The target is a bacterial RNA-binding S4 domain-containing protein, possibly a single domain of a longer chain. The site spans a helix, a strand region and the neighbouring loops, and the binder is an antibody Fv.

Target sequence: MEEIRITTEYIKLDALLKLCGVVITGGQAKAAIQDGHVQVNGELCTMRGRKIRAGDSVQVAGRGFKVEKCL

Starting design: VH: QITLKESGPTLVKPTQTLTLTCTFSGFSLSTSAVEVSWIRQPPGKALEWLAVIFLDVKKTNNPSLKSRLTVTKDTSKNQVVLTMTNMDPVDTATYYCARTFKGSTFDYWGQGTLVTVSS VL: DIQMTQSPSSLSTSVGDRVTITCRASQGIKKRLAWYQQKPGKAPKLLIYEASKLQSGVASRFSGSGSGTDFTFTISSLQPEDVATYFCQQLLSHPGTFGQGTKLEIK

This is the structural model for those sequences.
């Protein structure tokens, strides 16, 4: 499980995929999410604008990310 | 029509390195956020997920095999390549490449290639 | 790893019969489960994803249900072309693990 730290209250799922380096462009992020490649907290998520907060987990392409608040 | 086809040797000696290539038709790796996995099935046994690649991100599925596996993508050739080092008779299996569908399931599979590891 | 236990390991029944196959996960996997059909010498075919959703182009006699640890796959009326091995896959945690399969035959 890789850690991703955010400075904001939340990050949108499509932005998180770019931040993690799983995708390069917003179009790639949209496609990955809408095509059902992404789990949020163990459930399939197809909403690219899903708000991801500290404590949430995201899984894509066999990689897991735990979102944490930057101290 | 989307198709996947595995190619490579069908017989490998113990300790040798296996290289398998998955070639896509009807779909471009360069224009799509495609997730591709390698999966093997020993004769009469359950499927085993080996490795996954998404865009340029490499990932192995099996920690006991992690040091032996490399997955790469060549978008210019529309190919994904699996390399597995130090082959052993227990690695005898049919090897598949497959495209990920919703929820990390697999909707398009190659025909599979049987790889026998024997002296 | 999450272990998947299928039951029964083999089944022999008649055309037109209702077939039921079960999978049990070693821990809760929500609805993150798929069912596949594999005929001898062929690649697996996806039938059902997210426990109960029918894949496009799959006959309506196939269905799935369950959540958590206990899942059921059903063929409402067995057809001759349904002779195959059926297996489940959990997709909650990496690596996604497969059941050992249920070999289905016609008497």
């Amino acid at each position: 499980m890789e850690e991703i730290r955010i400075t904001t209250e939340y990050i949108k799922l499509d932005a998180l995929l770019k931040l993690c380096g799983v995708v390069i462009t917003g179009g790639q992020a949209k496609a990955a999410i809408q095509d059902g490649h992404v789990q949020v907290n163990g459930e399939l998520c197809t909403m690219r604008g899903r708000k991801i907060r500290a404590g949430d987990s995201v899984q894509v392409a066999g990689r897991g990310f735990k979102v944490e608040k930057c101290l | 029509q989307i198709t996947l086809k595995e190619s490579g040797p069908t017989l490998v000696k113990p300790t040798q390195t296996l290289t398998l290539t998955c070639t896509f038709s009807g779909f471009s790796l360069s224009t799509s956020a495609v997730e591709v996995s390698w999966i093997r099935q020993p004769p009469g046994k359950a499927l085993e997920w080996l490795a996954v690649i998404f865009l340029d991100v490499k990932k192995t599925n099996n920690p006991s095999l992690k040091s032996r596996l490399t997955v790469t993508k060549d978008t210019s050739k529309n190919q994904v390549v699996l390399t597995m080092t130090n082959m052993d008779p227990v690695d005898t299996a049919t090897y598949y490449c497959a495209r990920t569908f919703k929820g990390s399931t697999f909707d398009y599979w190659g025909q599979g290639t049987l790889v026998t590891v024997s002296s | 790893d999450i272990q998947m236990t299928q039951s029964p390991s083999s089944l022999s029944t008649s055309v037109g019969d209702r077939v039921t196959i079960t999978c049990r996960a070693s821990q809760g996997i929500k609805k993150r489960l798929a069912w596949y059909q594999q005929k001898p010498g062929k690649a697996p075919k996806l039938l059902i994803y997210e426990a109960s959703k029918l894949q496009s182009g799959v006959a309506s006699r196939f269905s799935g249900s369950g959540s958590g640890t206990d899942f059921t796959f059903t063929i409402s009326s067995l057809q001759p072309e349904d002779v195959a091995t059926y297996f489940c896959q959990q997709l909650l945690s990496h690596p996604g693990t497969f059941g050992q399969g249920t070999k289905l035959e016609i008497k």

All structures and binding outcomes here are computed, and none has been measured. Numbering runs sequentially along each chain and follows no antibody scheme. Binder residues carry H: (heavy) or L: (light), and unprefixed residues belong to the target. Each trial is compared with the baseline, the best design so far, and its substitutions are kept only where stated.

Trial 1, H:F54W, enlarges a CDR-H2 ring that rests against V22, A32 and A61. This variant's predicted hold on the target is far weaker. The complex cannot be modelled reliably, but the indole is plausibly too big for the space among these small side chains.

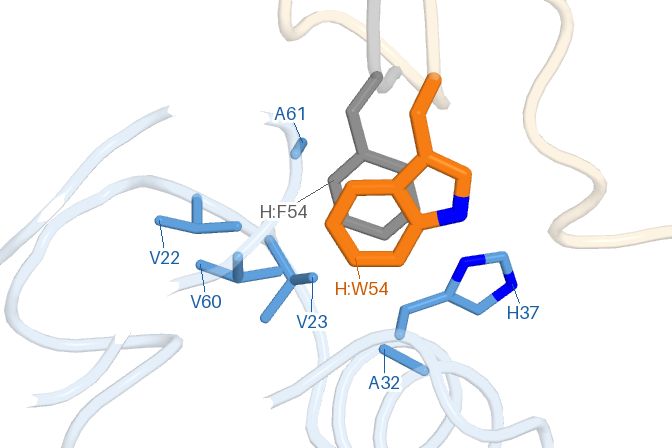
H:F54W near V22, A32, H37 and A61, with the old side chain gray, the new one orange and target residues blue. Only one of the repeated predictions is pictured each time, with dashes for its possible hydrogen bonds; some don't hold up in repeat predictions, and the text doesn't count them.

Trial 2, L:H94T, replaces a CDR-L3 histidine lying against G62. The computed outcome is a loss relative to the baseline, and the new contacts are uncertain. Glycine leaves its backbone exposed, and a flat ring may cover that surface better than a short, branched threonine.

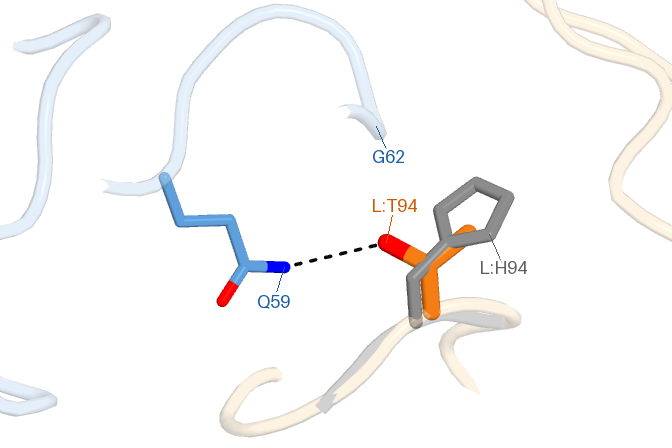
L:H94T beside Q59 and G62.

Trial 3, H:F54Y, adds a hydroxyl to the ring that touches V22, A32 and A61. With this substitution, binding is expected to weaken sharply. No dependable structure emerges, though the hydroxyl may be crowded or buried without a hydrogen-bond partner.

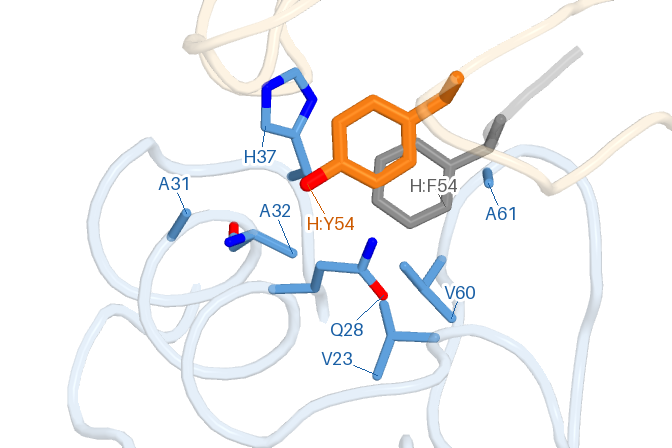
H:F54Y among V23, A32, H37, V60 and A61.

Trial 4, H:G103L, alters a CDR-H3 glycine that forms a backbone-to-backbone hydrogen bond with G36. Predicted engagement of the target is reduced. The leucine's placement is unclear, but the bond may depend on a loop shape that glycine adopts more easily.

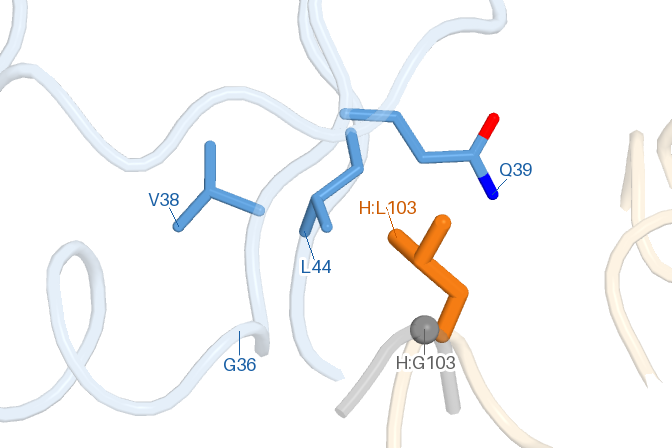
H:G103L near G36, Q39 and L44.

Trial 5, L:L92P, exchanges a CDR-L3 leucine in contact with G42. The variant's modelled grip is weaker, with no trustworthy bound arrangement. Proline restricts the backbone and lacks leucine's reach, and either could disturb the fit.

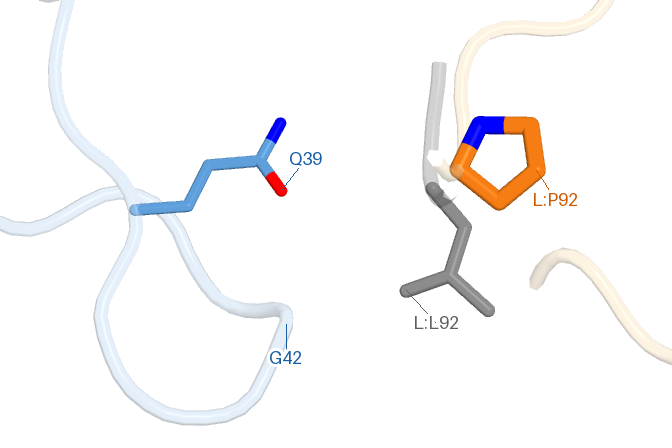
L:L92P beside Q39 and G42.

Trial 6, L:R32K, swaps a CDR-L1 arginine that lies against Q39 and hydrogen-bonds to it. The predicted result is a large loss, and the new geometry is unresolved. Since lysine keeps the charge, arginine's flat guanidinium group and its hydrogen-bond donors probably matter.

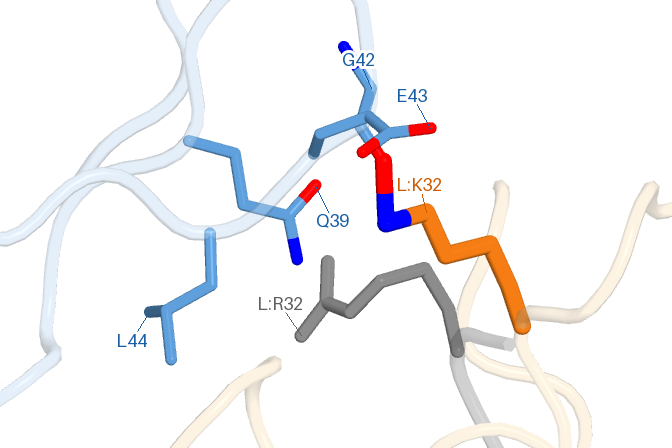
L:R32K with Q39, G42, E43 and L44.

Trial 7, H:V57I, lengthens a CDR-H2 side chain that touches R63. Binding is expected to improve, and H:V57I joins the baseline. Isoleucine keeps R63 and also reaches V22, V60 and A61, so its extra carbon appears to fill a hydrophobic gap. That seems to outweigh the packing lost between H:F54 and V22, H:L55 and Q28, and L:R32 and Q39.

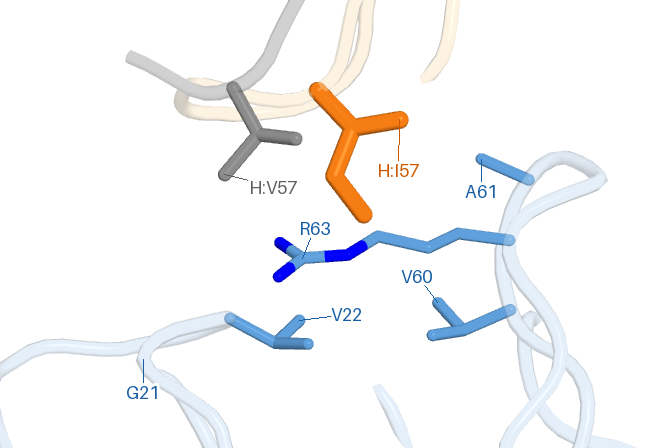
H:V57I among V22, V60, A61 and R63.

Trial 8, H:D56N, neutralizes a CDR-H2 aspartate with no consistent target contact. Computed engagement is comparable to the baseline, which stays as it is. The asparagine hydrogen-bonds to the G21 backbone, pairs its own backbone with that of V22 and leans on V22. Meanwhile H:T100 loses touch with H37, so gains and losses may cancel.

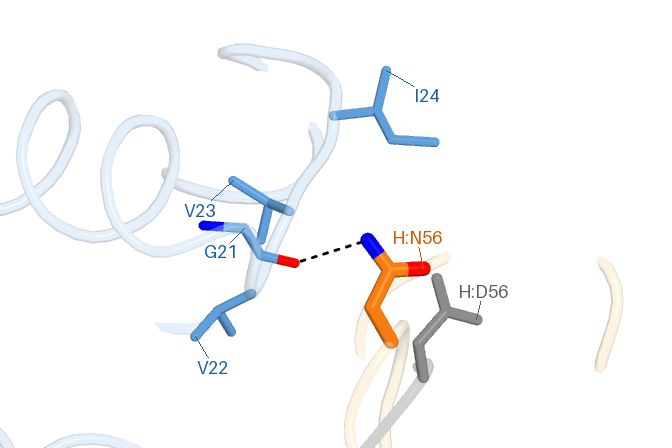
H:D56N alongside G21, V22 and V23.

Trial 9, H:L55W, puts a bulky aromatic in place of the CDR-H2 leucine resting on V23. The predicted hold is much weaker. The variant cannot be placed on the target with confidence, and one possible cause is a lack of room for a rigid indole.

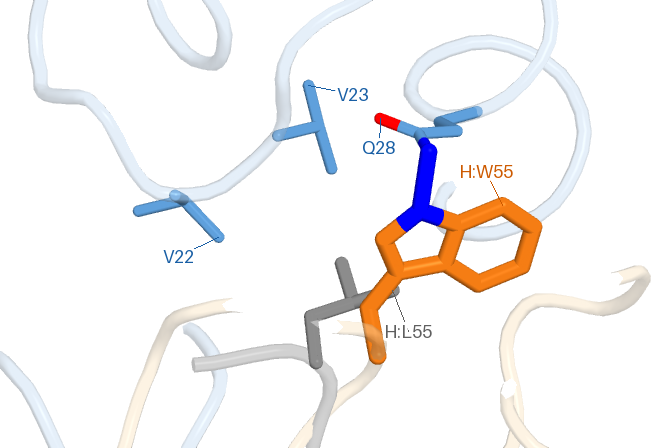
H:L55W near V22, V23 and Q28.

Trial 10, H:F54H, changes the ring that now sits against A32, H37, V60 and A61. The computed outcome is a heavy loss, with no reliable contacts to inspect. A smaller, polar imidazole is presumably a poor match for this mostly nonpolar patch.

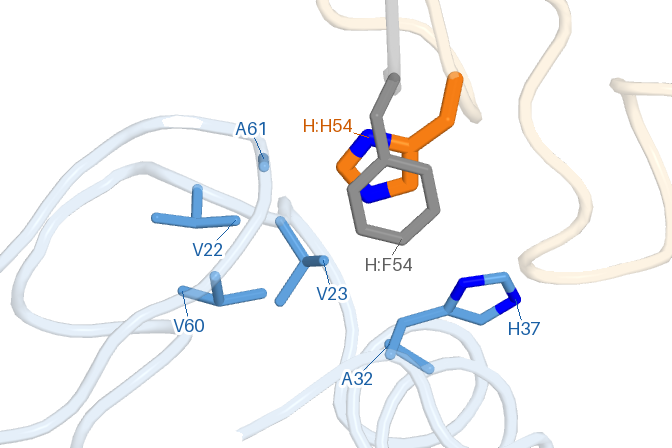
H:F54H among A32, H37, V60 and A61.

Trial 11, H:G103Y, places an aromatic side chain on the glycine bonded to the G36 backbone. Binding is predicted to weaken. Tyrosine reaches L44, but the bond to G36 disappears. Together with the leucine variant, this suggests that backbone geometry here is worth more than added side-chain surface.

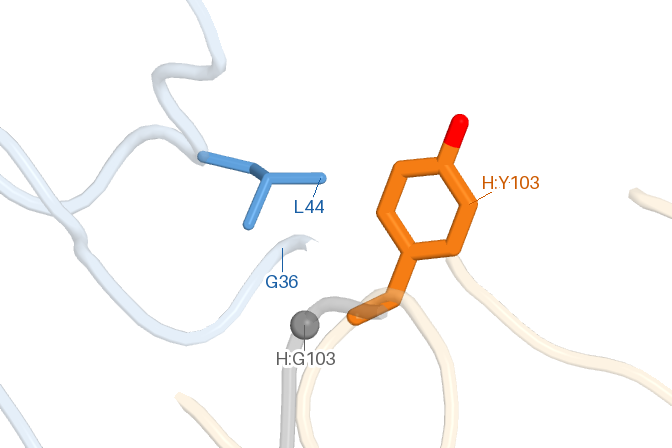
H:G103Y with G36 and L44.

Trial 12 is H:E35Q + H:V52G. The CDR-H1 glutamate hydrogen-bonds to H37 and touches A61, while the CDR-H2 valine only grazes A61. Modelled engagement is greatly reduced, and the bound structure is uncertain. Removing the charge may weaken the link to H37, and glycine may leave a cavity, but the effects cannot be separated.

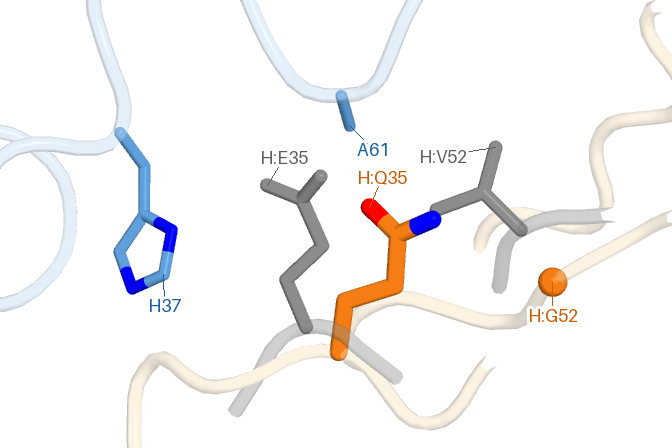
H:E35Q + H:V52G beside H37 and A61.

Trial 13, H:T100A, trims a CDR-H3 threonine that presses against H37. The predicted hold is stronger, and H:T100A enters the baseline. Alanine itself hardly reaches H37, but H:F101 now contacts D35, and backbone-to-backbone hydrogen bonds join H:K102 to D35 and H:S104 to G36. The smaller residue probably lets the loop settle against the end of the target's helix.

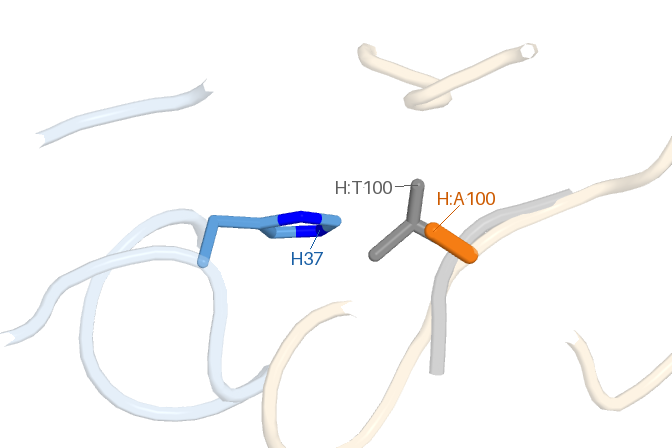
H:T100A next to H37.

Trial 14 is H:L55M + L:K30Y. In this baseline the leucine touches V22, and the CDR-L1 lysine hydrogen-bonds to the N41 backbone while lying along G42 and E43. The computed result is a large loss. Methionine meets Q28 instead of V22, and tyrosine rests on N41 and G42 without the hydrogen bond. H:A33 gains contact with A31 and L:R32 with Q39, but the CDR-H3 contacts acquired in trial 13 vanish. The whole Fv may shift, and either substitution could be responsible.

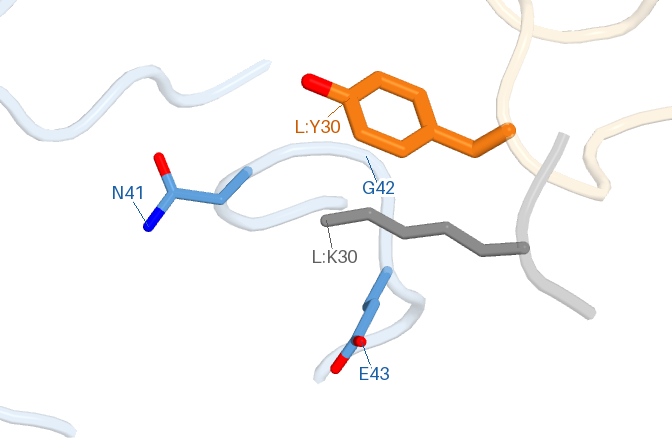
L:K30Y near N41, G42 and E43.

Trial 15, H:D56N + L:S93D, changes residues in CDR-H2 and CDR-L3 that make no lasting contact with the target. Binding is expected to improve, and both are carried into the baseline. The asparagine hydrogen-bonds to the G21 backbone and touches V22, while the aspartate merely brushes Q59. H:D56N alone made little difference on an earlier baseline, so the gain could come from L:S93D, from the pairing or from the presence of H:A100. The contacts do not settle which.

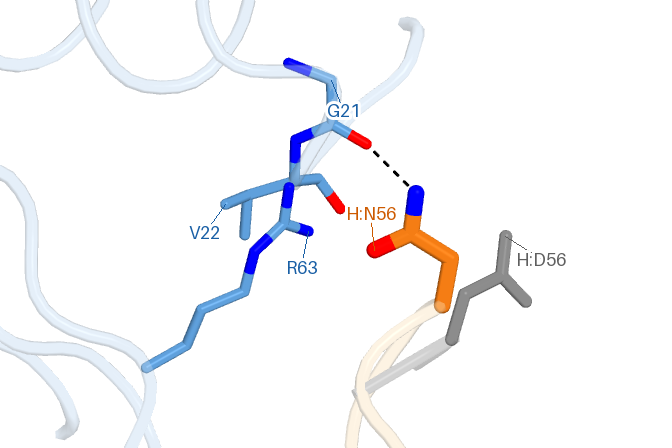
H:D56N with G21, V22 and R63.

Trial 16, H:V52P + H:F54M, replaces the valine touching A61 and the ring set against A32, H37, V60 and A61. Predicted engagement falls far below the baseline, and no credible pose results. Proline may distort CDR-H2, and flexible methionine may fill the ring's space poorly, but neither is tested alone.

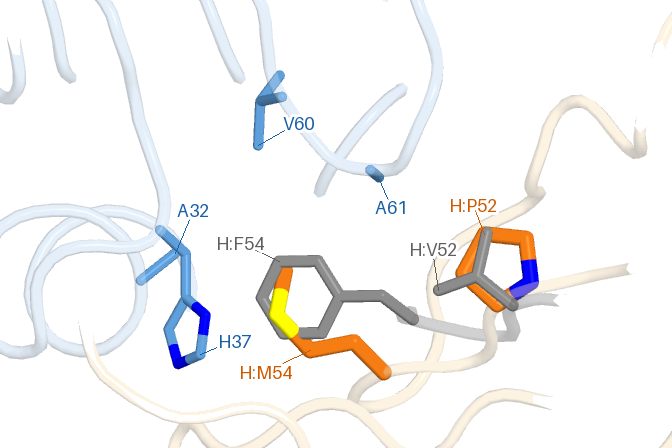
H:V52P + H:F54M among A32, H37, V60 and A61.

Trial 17, H:A100S, adds a hydroxyl to the alanine that just skims H37. The modelled hold is weaker. Serine touches H37 just as lightly, and H:S104 loses its backbone bond to G36, although L:R32 reaches L44 and the L:L92 backbone bonds to Q59. Since serine and threonine both trail alanine, a hydroxyl or any extra bulk here may unseat CDR-H3.

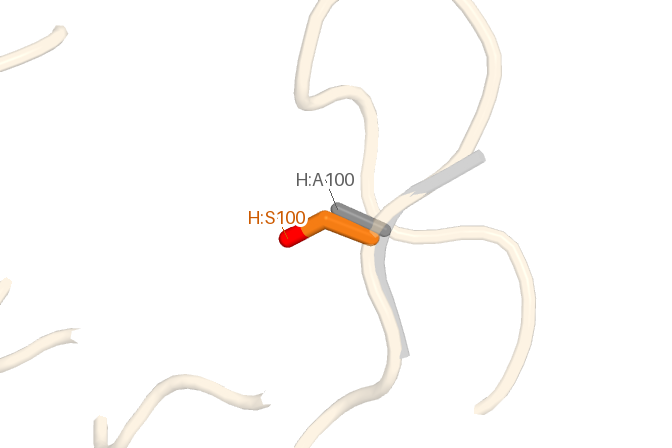
H:A100S, with no target residue near enough to be drawn.

Trial 18, H:E35I, puts a hydrophobic residue in place of the glutamate that bonds to H37 and touches A61. The predicted outcome is a loss. Isoleucine contacts both residues but cannot make the hydrogen bond. H:N56 also lets go of G21 and V22, and H:I57 of V60. New contacts from H:F54 to V22, L:R32 to L44 and L:L92 to Q59 apparently do not compensate.

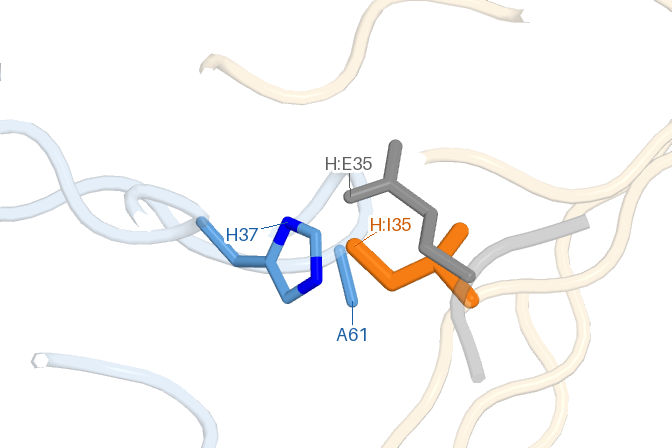
H:E35I beside H37 and A61.

The best design overall comes from trial 15 and carries H:D56N + H:V57I + H:T100A + L:S93D. It is predicted to bind far better than the starting design, with moderate confidence in the modelled interface.

Final design: VH: QITLKESGPTLVKPTQTLTLTCTFSGFSLSTSAVEVSWIRQPPGKALEWLAVIFLNIKKTNNPSLKSRLTVTKDTSKNQVVLTMTNMDPVDTATYYCARAFKGSTFDYWGQGTLVTVSS VL: DIQMTQSPSSLSTSVGDRVTITCRASQGIKKRLAWYQQKPGKAPKLLIYEASKLQSGVASRFSGSGSGTDFTFTISSLQPEDVATYFCQQLLDHPGTFGQGTKLEIK

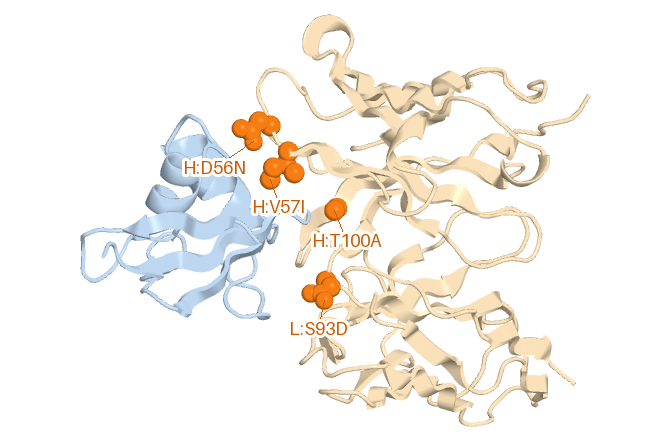
The final complex, with the target pale blue, the binder pale orange and the side chains that differ from the start as orange spheres.

The predictions favor a closely fitted hydrophobic center in CDR-H2, with phenylalanine at H:54 against A32, H37, V60 and A61, and isoleucine at H:57 spanning V22, V60, A61 and R63. H:V52 and H:L55 flank them. In CDR-H3 they favor alanine at H:100 and glycine at H:103, small residues that appear to let the loop's backbone bond to D35 and G36.

Around that center, the preferred side chains supply specific hydrogen bonds: glutamate at H:35 to H37 and arginine at L:32 to Q39. Leucine at L:92 and histidine at L:94 cover the target's G42 and G62. Lysine at L:30 and asparagine at H:56 bond to the backbone of N41 and G21 respectively, although support for them, as for aspartate at L:93, comes only from paired substitutions.

The predictions argue against larger or more polar rings at H:54, tryptophan at H:55, hydroxyl-bearing residues at H:100 and bulky side chains at H:103. They also disfavor isoleucine at H:35, lysine at L:32, proline at L:92 and threonine at L:94. In these models, added packing tends to help when it leaves the existing hydrogen bonds intact.